# Fitting a minibinder to a carboxymuconolactone decarboxylase family protein

The surface this binder covers is mostly helical: a stretch of hydrophobic side chains, bordered by arginines and a few acidic residues. It belongs to a carboxymuconolactone decarboxylase family protein from Prauserella muralis. All structures and binding outcomes here are computed predictions, not assay measurements.

Target sequence: MRTFDEFSRATVRRQLRGAVDPRIVEIVRLRCARYHDCRLCASVRVLDAELDDPMAAKIDRYESSDLPDAWKAALRLADAVIMMPGAVGEDLRADVRRHFDDDQISQLLFSIMKWSCQKALVSLRVDIPQEEGTPVTYDRDGHRIIGTAAIRAFQQAG

Starting binder, 66 residues: GLYEKIKEIFGDDFSDEELMEIEAFVKNLKSLNPDDPDDRELIKAAFKLAKETGQEKIFFEVAKNL

In silico complex, binder last:
Amino acid sequence: MRTFDEFSRATVRRQLRGAVDPRIVEIVRLRCARYHDCRLCASVRVLDAELDDPMAAKIDRYESSDLPDAWKAALRLADAVIMMPGAVGEDLRADVRRHFDDDQISQLLFSIMKWSCQKALVSLRVDIPQEEGTPVTYDRDGHRIIGTAAIRAFQQAG
Amino acid sequence: GLYEKIKEIFGDDFSDEELMEIEAFVKNLKSLNPDDPDDRELIKAAFKLAKETGQEKIFFEVAKNL
């Protein structure tokens, strides 16, 4: 519990460096949430990602979608980590490295690991979803700020 | 070298076997800098969480293959 919070904040601080397009990060987050059946995780949207509903709808069948090849590579990496960690073979490695540098790969890997652990913790605490589309942002230390009112207050407090 | 640096930084929190795993992890990802305080915190938190959840094998296997 406390260790997960520390890991989550450290991972978000790395994410805030912005090496990976926030839209890619958000589709990967949503893919993980849907796989783990985390209704709380799936109900929110990271504000700065600017991922619209039409794009989010493509995640379930991403291989047949018109999502960019880099986005599909990130989703394939997430699937491998979630479902079959030993399935990261030569083809997937080459695909991932074709689109992402070492820093981007590290960010994606730590983020996917974080979201894989998050489901177990949410299940133990009763998974209560937010209203669909509830915005989320992060402060500089990686703390999650949930909901329009809280985000407005955070942005005004400066 | 790198193992000695890893032991200096993380030795109070991890066994020698775990320190060898951390060294391998840092070598494989290539973008991690154990001299960077943010990277130290990330590595420490990741390995502590993996240990607490029994998921060390998953974390290391993915990183090793990338």
């Amino acid at each position: 519990m406390r260790t997960f919070d520390e890991f989550s904040r450290a991972t978000v601080r790395r994410q805030l460096r912005g090496a990976v397009d926030p839209r890619i990060v958000e589709i990967v987050r949503l893919r993980c949430a849907r796989y783990h059946d985390c209704r709380l995780c799936a109900s929110v949207r990271v504000l700065d990602a600017e991922l619209d509903d039409p794009m989010a709808a493509k995640i379930d069948r991403y291989e047949s979608s018109d999502l960019p090849d880099a986005w599909k590579a990130a989703l394939r990496l997430a699937d491998a980590v979630i479902m079959m960690p030993g399935a990261v073979g030569e083809d997937l490695r080459a695909d991932v490295r074709r689109h992402f540098d070492d820093d981007q790969i590290s960010q994606l890997l730590f983020s996917i690991m974080k979201w894989s652990c998050q489901k177990a913790l949410v299940s133990l605490r009763v998974d209560i979803p937010q209203e669909e589309g509830t915005p989320v942002t992060y402060d500089r230390d990686g703390h999650r700020i949930i909901g329009t009112a809280a985000i407005r207050a955070f942005q005004q407090a400066g | 070298g790198l193992y000695e640096k890893i032991k200096e930084i993380f030795g109070d929190d991890f066994s020698d076997e775990e320190l060898m795993e951390i060294e391998a992890f840092v070598k494989n990802l290539k973008s991690l800098n154990p001299d960077d305080p943010d990277d130290r915190e990330l590595i420490k938190a990741a390995f502590k969480l993996a240990k607490e959840t029994g998921q060390e094998k998953i974390f290391f296997e993915v990183a090793k293959n990338l």

Each mutant is built from and compared with the reference, meaning the best design so far. Mutations are always in the binder.

## The loop and helices 3 and 4

The first mutation is lysine 30 to asparagine, at a loop position resting against target Asp102. Predicted binding seems level with the reference, so lysine stays. Asn30 only grazes Asp102, suggesting that the lysine's contact contributes little.

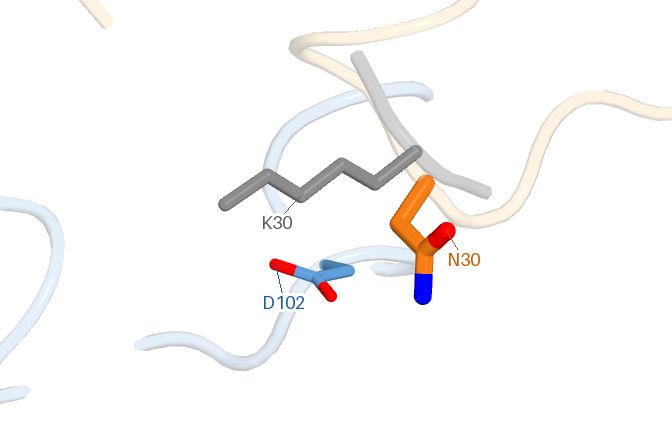
Lysine 30 to asparagine near target Asp102, with the old side chain gray, the new one orange and target residues blue. In every panel, a dashed line is a polar contact in that particular model; only those that persist from model to model count as bonds in the text.

Leucine 49 to alanine trims a helix 3 residue touching target Thr3, Phe4, Phe7 and Cys117. Predicted binding moves upward, and this becomes the reference. Ala49 keeps only Phe7, but binder Thr53 now reaches target Cys117, and binder Gln55 hydrogen-bonds to the backbone of target Ser116. The smaller residue probably lets its neighbors settle closer.

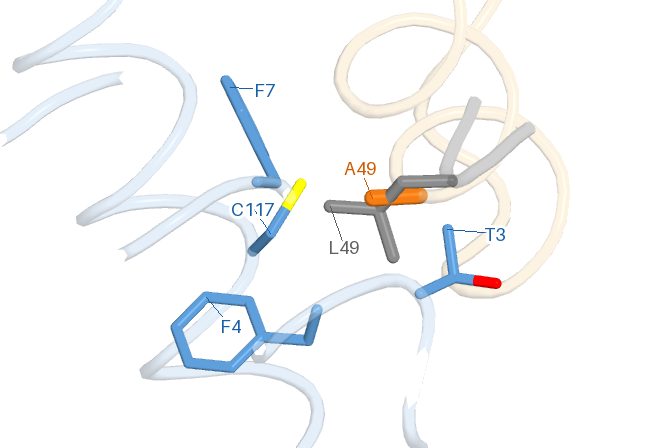
Leucine 49 to alanine, with target Thr3, Phe4, Phe7 and Cys117.

The next mutant combines alanine 45 to glycine, glutamine 55 to aspartate and phenylalanine 59 to leucine. Ala45 lies against target Glu6 and Phe7. On helix 4, Gln55 meets target Ser116, while Phe59 covers target Val81, Met113, Ser116 and Cys117. One would expect this mutant to bind far more weakly, and it is dropped. It cannot be placed reliably on the target, so contacts offer no explanation.

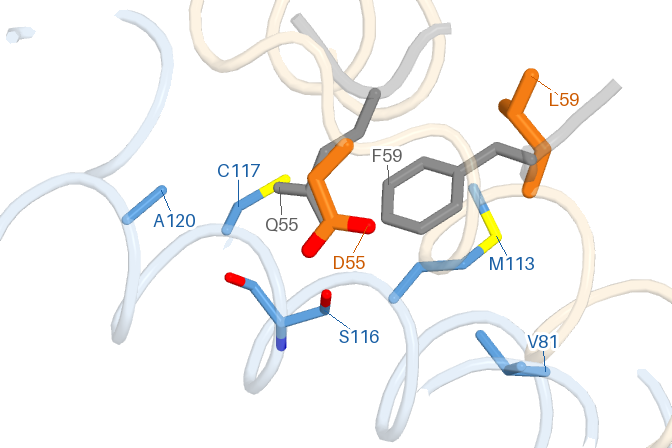
Phenylalanine 59 to leucine and glutamine 55 to aspartate, overlaid on the reference pose near target Val81, Met113, Ser116 and Cys117.

Leucine 29 to phenylalanine, leucine 32 to isoleucine and glutamate 41 to glutamine come together. Leu29 skims target Ile105, Ser106 and Leu109, Leu32 touches target Phe110, and Glu41 forms a salt bridge with target Arg13. Put simply, the binder is predicted to stick more tightly, and all three are carried forward. Phe29 sits against target Asp102, Ile105, Ser106 and Leu109, Ile32 adds Ser106, and Gln41 hydrogen-bonds to Arg13. Binder Lys30 and Ser31 make new hydrogen bonds to Asp102, so the loop may be better seated.

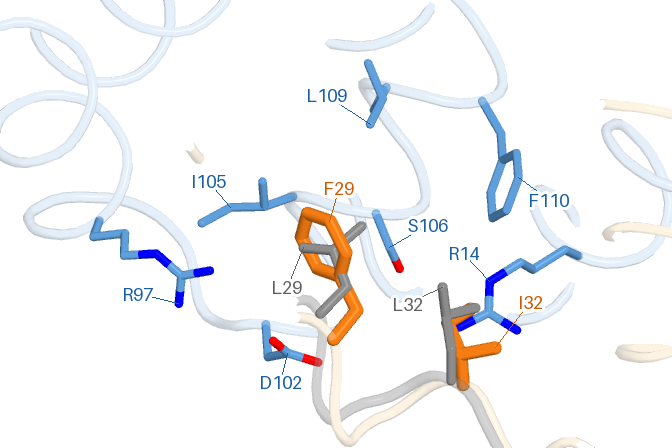
Leucine 29 to phenylalanine and leucine 32 to isoleucine, with target Asp102, Ile105, Ser106, Leu109 and Phe110.

Phenylalanine 29 to glutamate replaces that ring, while glutamate 52 to aspartate shortens a hydrogen-bond partner of target Thr3. Computed binding seems far weaker than for the reference. Both new residues make only glancing contact, and the loop's new bonds to target Asp102 vanish. A carboxylate probably suits neither that acidic neighbor nor the hydrophobic patch beside it.

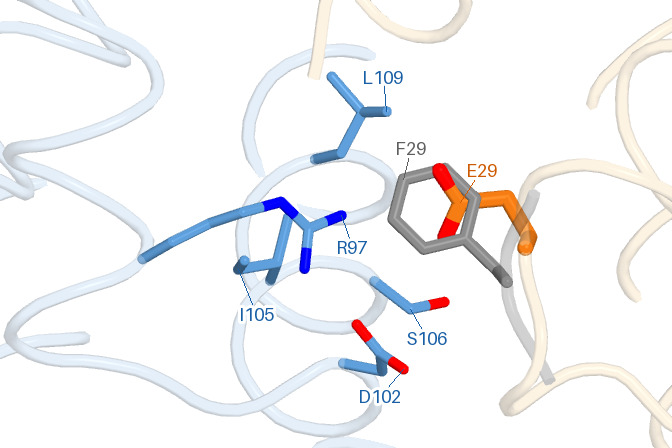
Phenylalanine 29 to glutamate, with target Asp102, Ile105, Ser106 and Leu109.

Another mutant carries isoleucine 32 to leucine, alanine 45 to serine and asparagine 65 to lysine. On the target, Ile32 touches Ser106 and Phe110, Ala45 touches Glu6 and Phe7, and Asn65 touches Val88. Predicted binding moves in neither direction, and the reference stands. Leu32 loses Ser106 and binder Gln41 loses its hydrogen bond, but Ser45 and Lys65 keep the same partners, which may be enough.

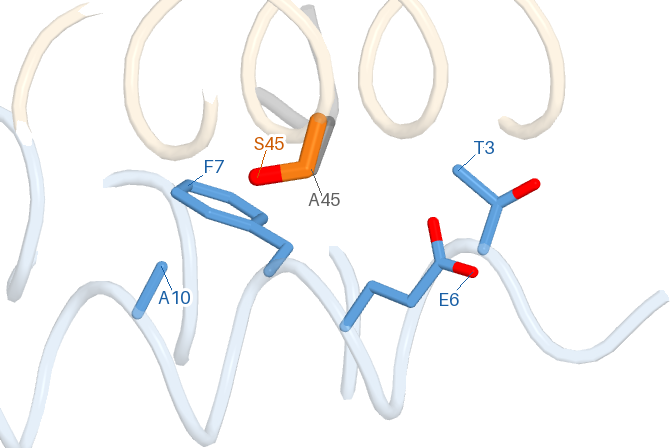
Alanine 45 to serine, with target Thr3, Glu6, Phe7 and Ala10.

Lysine 48 to glutamine alters a helix 3 residue that just brushes target Thr3. One would expect about equally tight binding, so lysine stays. Gln48 is just as loosely engaged, as befits a peripheral position.

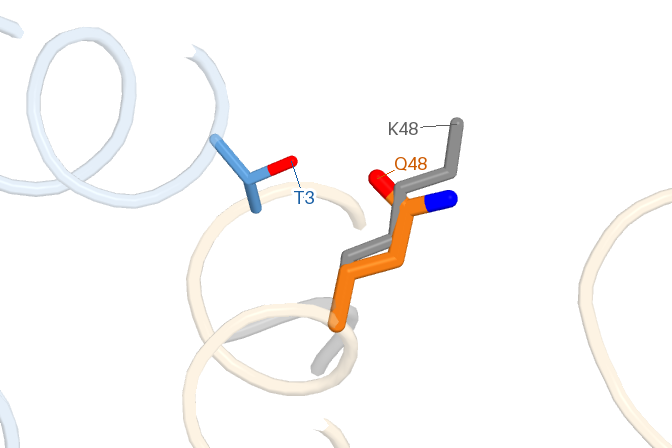
Lysine 48 to glutamine beside target Thr3.

Phenylalanine 29 to valine shrinks the residue covering the patch around target Ile105, and glutamine 41 to glutamate restores the charge near target Arg13. The pair is predicted to make the binder stick less tightly. Val29 hardly reaches target Ser106 and Leu109, the loop trades its bonds to target Asp102 for one to that residue's backbone, and Glu41 does not recover its salt bridge. Either mutation could be responsible.

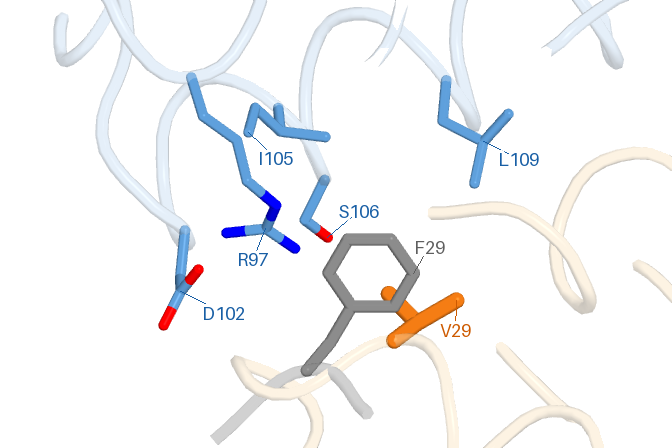
Phenylalanine 29 to valine, with target Asp102, Ile105, Ser106 and Leu109.

Alanine 45 to serine and alanine 49 to leucine enlarge two residues facing target Phe7. Modelled binding seems weaker than for the reference. Ser45 keeps the same partners and Leu49 regains its original ones, but binder Thr53 and Gln55 lose their packing against target Cys117 and Ser116. This mirrors the earlier single mutation at 49: leucine may prop its neighbors away from the surface.

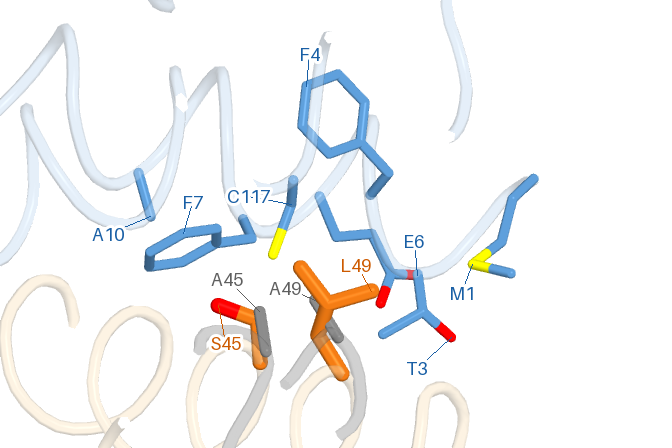
Alanine 49 to leucine and alanine 45 to serine, with target Thr3, Phe4, Glu6, Phe7 and Cys117.

## The binder's C-terminal end and the loop

Phenylalanine 59 to alanine comes with asparagine 65 to valine and leucine 66 to tyrosine. Phe59 now contacts target Leu109, Phe110 and Met113, Asn65 contacts target Val88, and Leu66 lies among target Leu77, Val88 and Leu109. Predicted binding goes sharply downward. Val65 gains contacts and Tyr66 shifts toward target Asp102 and Ile105, but Ala59 scarcely reaches Met113. Gains at the edge may not make up for a central cavity, though the mutations are not tested separately.

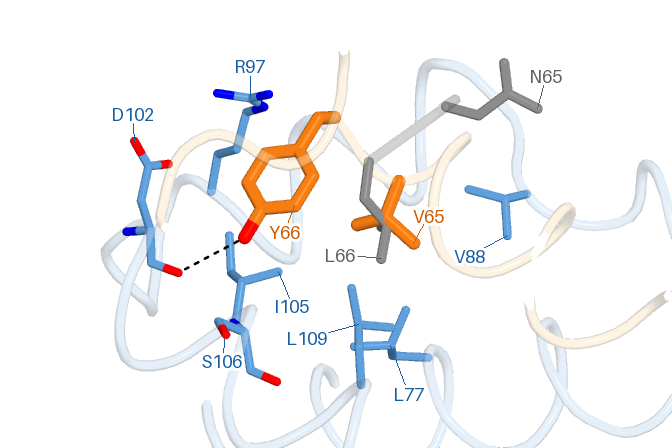
Leucine 66 to tyrosine and asparagine 65 to valine, with target Leu77, Val88, Asp102, Ile105 and Leu109.

Phenylalanine 29 to leucine, on its own, changes the residue lying against target Asp102, Ile105, Ser106 and Leu109. One would expect weaker binding, so Phe29 stays. Leu29 holds only Ser106, and binder Ser31 rearranges its bonding to Asp102. Hydrophobicity alone seems insufficient here, and the ring's breadth probably matters.

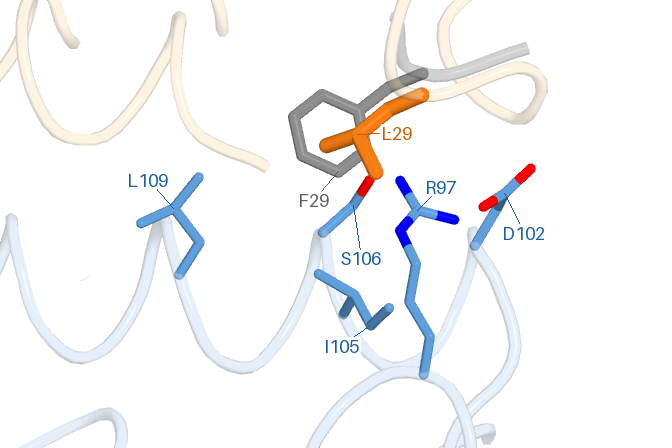
Phenylalanine 29 to leucine, with target Asp102, Ile105, Ser106 and Leu109.

Next come aspartate 39 to glycine, glutamine 55 to phenylalanine and leucine 66 to lysine. Asp39 pairs with target Arg14 and Arg17, Gln55 bonds to target Ser116, and Leu66 occupies the patch around target Leu77. This binder is predicted to stick far less tightly and is discarded. No dependable bound arrangement emerges, so lost salt bridges or a charge on a greasy surface are only guesses at the cause.

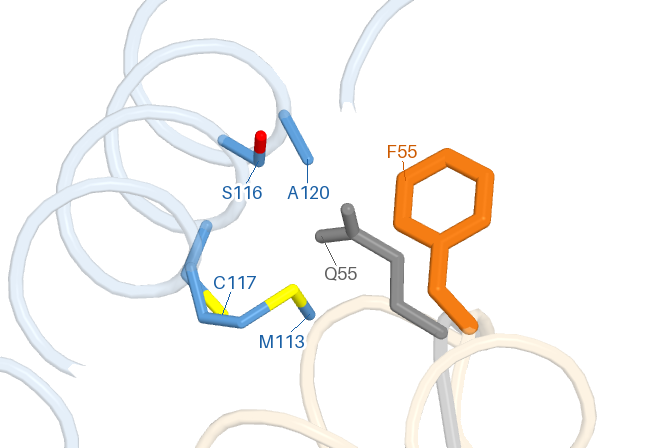
Glutamine 55 to phenylalanine, overlaid on the reference pose near target Met113, Ser116, Cys117 and Ala120.

## The hydrophobic center and its rim

Leucine 42 to methionine changes a helix 3 residue nestled among target Phe7, Ala10, Thr11 and Phe110. Predicted binding seems lower than for the reference. Met42 keeps those partners and adds target Arg14, but binder Asp39 loses target Arg17 and binder Ile32 loses target Ser106. The longer, more flexible chain may unsettle its surroundings.

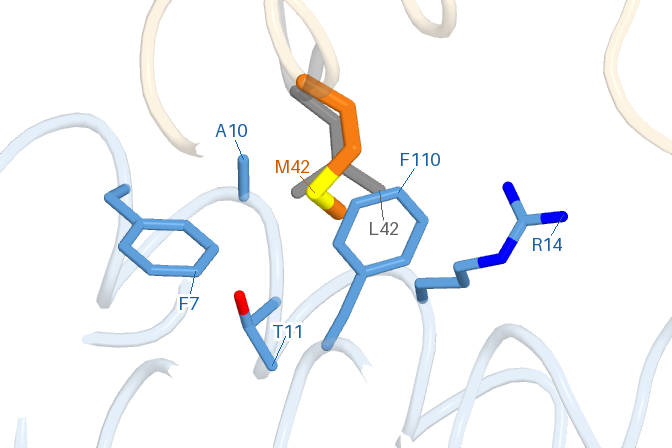
Leucine 42 to methionine, with target Phe7, Ala10, Thr11, Arg14 and Phe110.

Alanine 45 to serine, beside target Glu6 and Phe7, is now paired with alanine 50 to leucine, where the alanine only grazes target Cys117. The predicted direction is upward, and both join the reference. Ser45 hydrogen-bonds to the Phe7 backbone, Leu50 presses against target Met113 and Cys117, and binder Ile58 also reaches Met113. Leucine plausibly fills spare room, but neither mutation is tested alone.

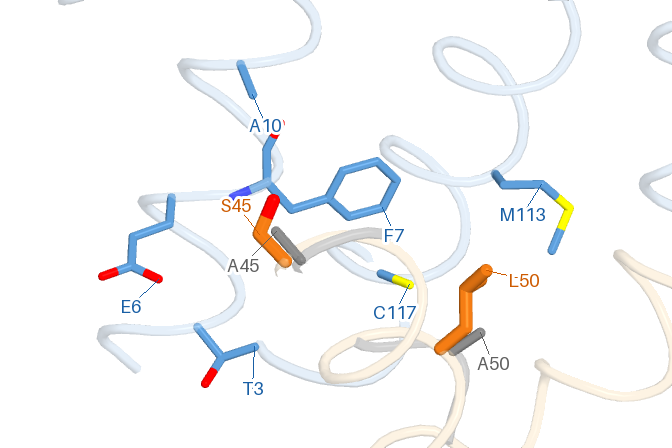
Alanine 45 to serine and alanine 50 to leucine, with target Glu6, Phe7, Met113 and Cys117.

Phenylalanine 25 to glutamine, glutamine 41 to lysine and asparagine 65 to alanine change partners of target Phe110, Arg13 and Val88, respectively. One would expect far weaker binding. Ala65 retains Val88, but Gln25 has no lasting contact, Lys41 only skims target Ala10, and binder Phe29 loses target Asp102 and Ile105. Lost aromatic packing and a positive charge near arginines could both contribute.

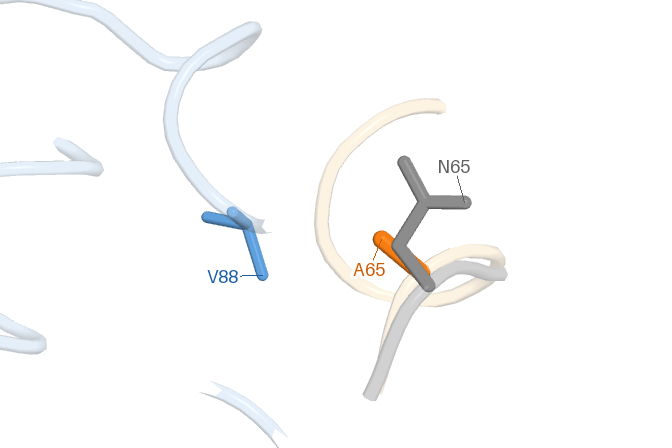
Asparagine 65 to alanine beside target Val88.

Glutamate 61 to isoleucine changes a helix 4 residue with no consistent target partner. The binder is predicted to stick much as before, so glutamate stays. Ile61 merely brushes target Pro85 and Gly86, probably too lightly to matter.

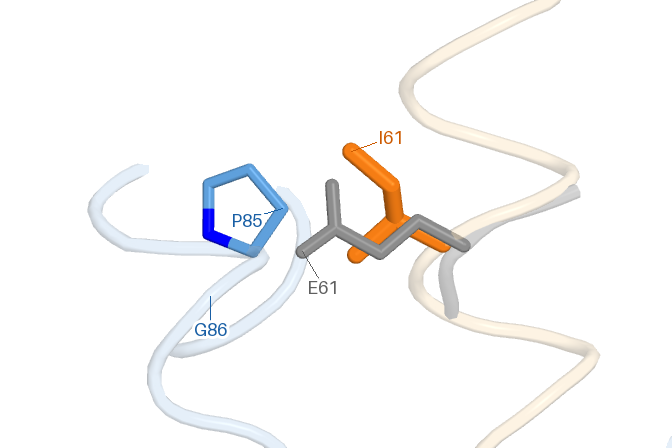
Glutamate 61 to isoleucine near target Pro85 and Gly86.

## The whole interface

The best design carries Phe29, Ile32, Gln41, Ser45, Ala49 and Leu50. It is predicted to bind far better than the start, with a confidently modelled interface.

Final sequence: GLYEKIKEIFGDDFSDEELMEIEAFVKNFKSINPDDPDDRQLIKSAFKALKETGQEKIFFEVAKNL

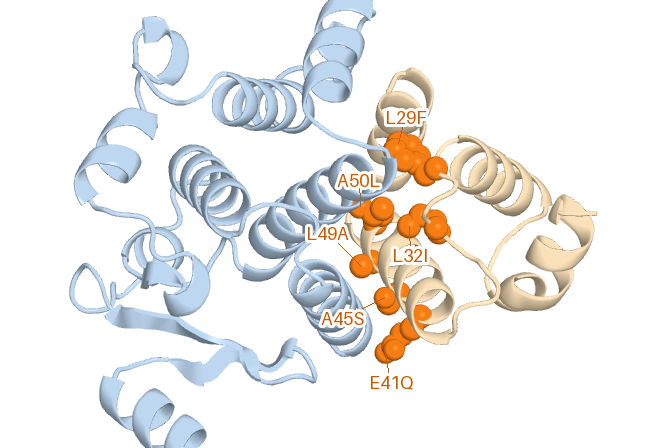
The final complex, with the target pale blue, the binder pale orange and side chains that differ from the start as orange spheres.

The predictions favor side chains sized to their sites. Single mutations give the clearest evidence: an aromatic ring at binder position 29, leucine over methionine at 42, and alanine over leucine at 49. Combined mutants support Leu50 with Ser45, and keeping hydrophobic Phe25, Phe59 and Leu66. At the rim, the favored design sets Asp36, Asp39 and Gln41 against the target's arginines, while its loop hydrogen-bonds to target Asp102.

Binder positions 30, 48 and 61 tolerate the substitutions tried. The predictions argue against smaller or acidic residues at 29, bulk at 49 and, more tentatively, removing the central aromatics or placing lysine at 41 or 66. They also caution against judging a residue by its own contacts, since gains there can come at its neighbors' expense.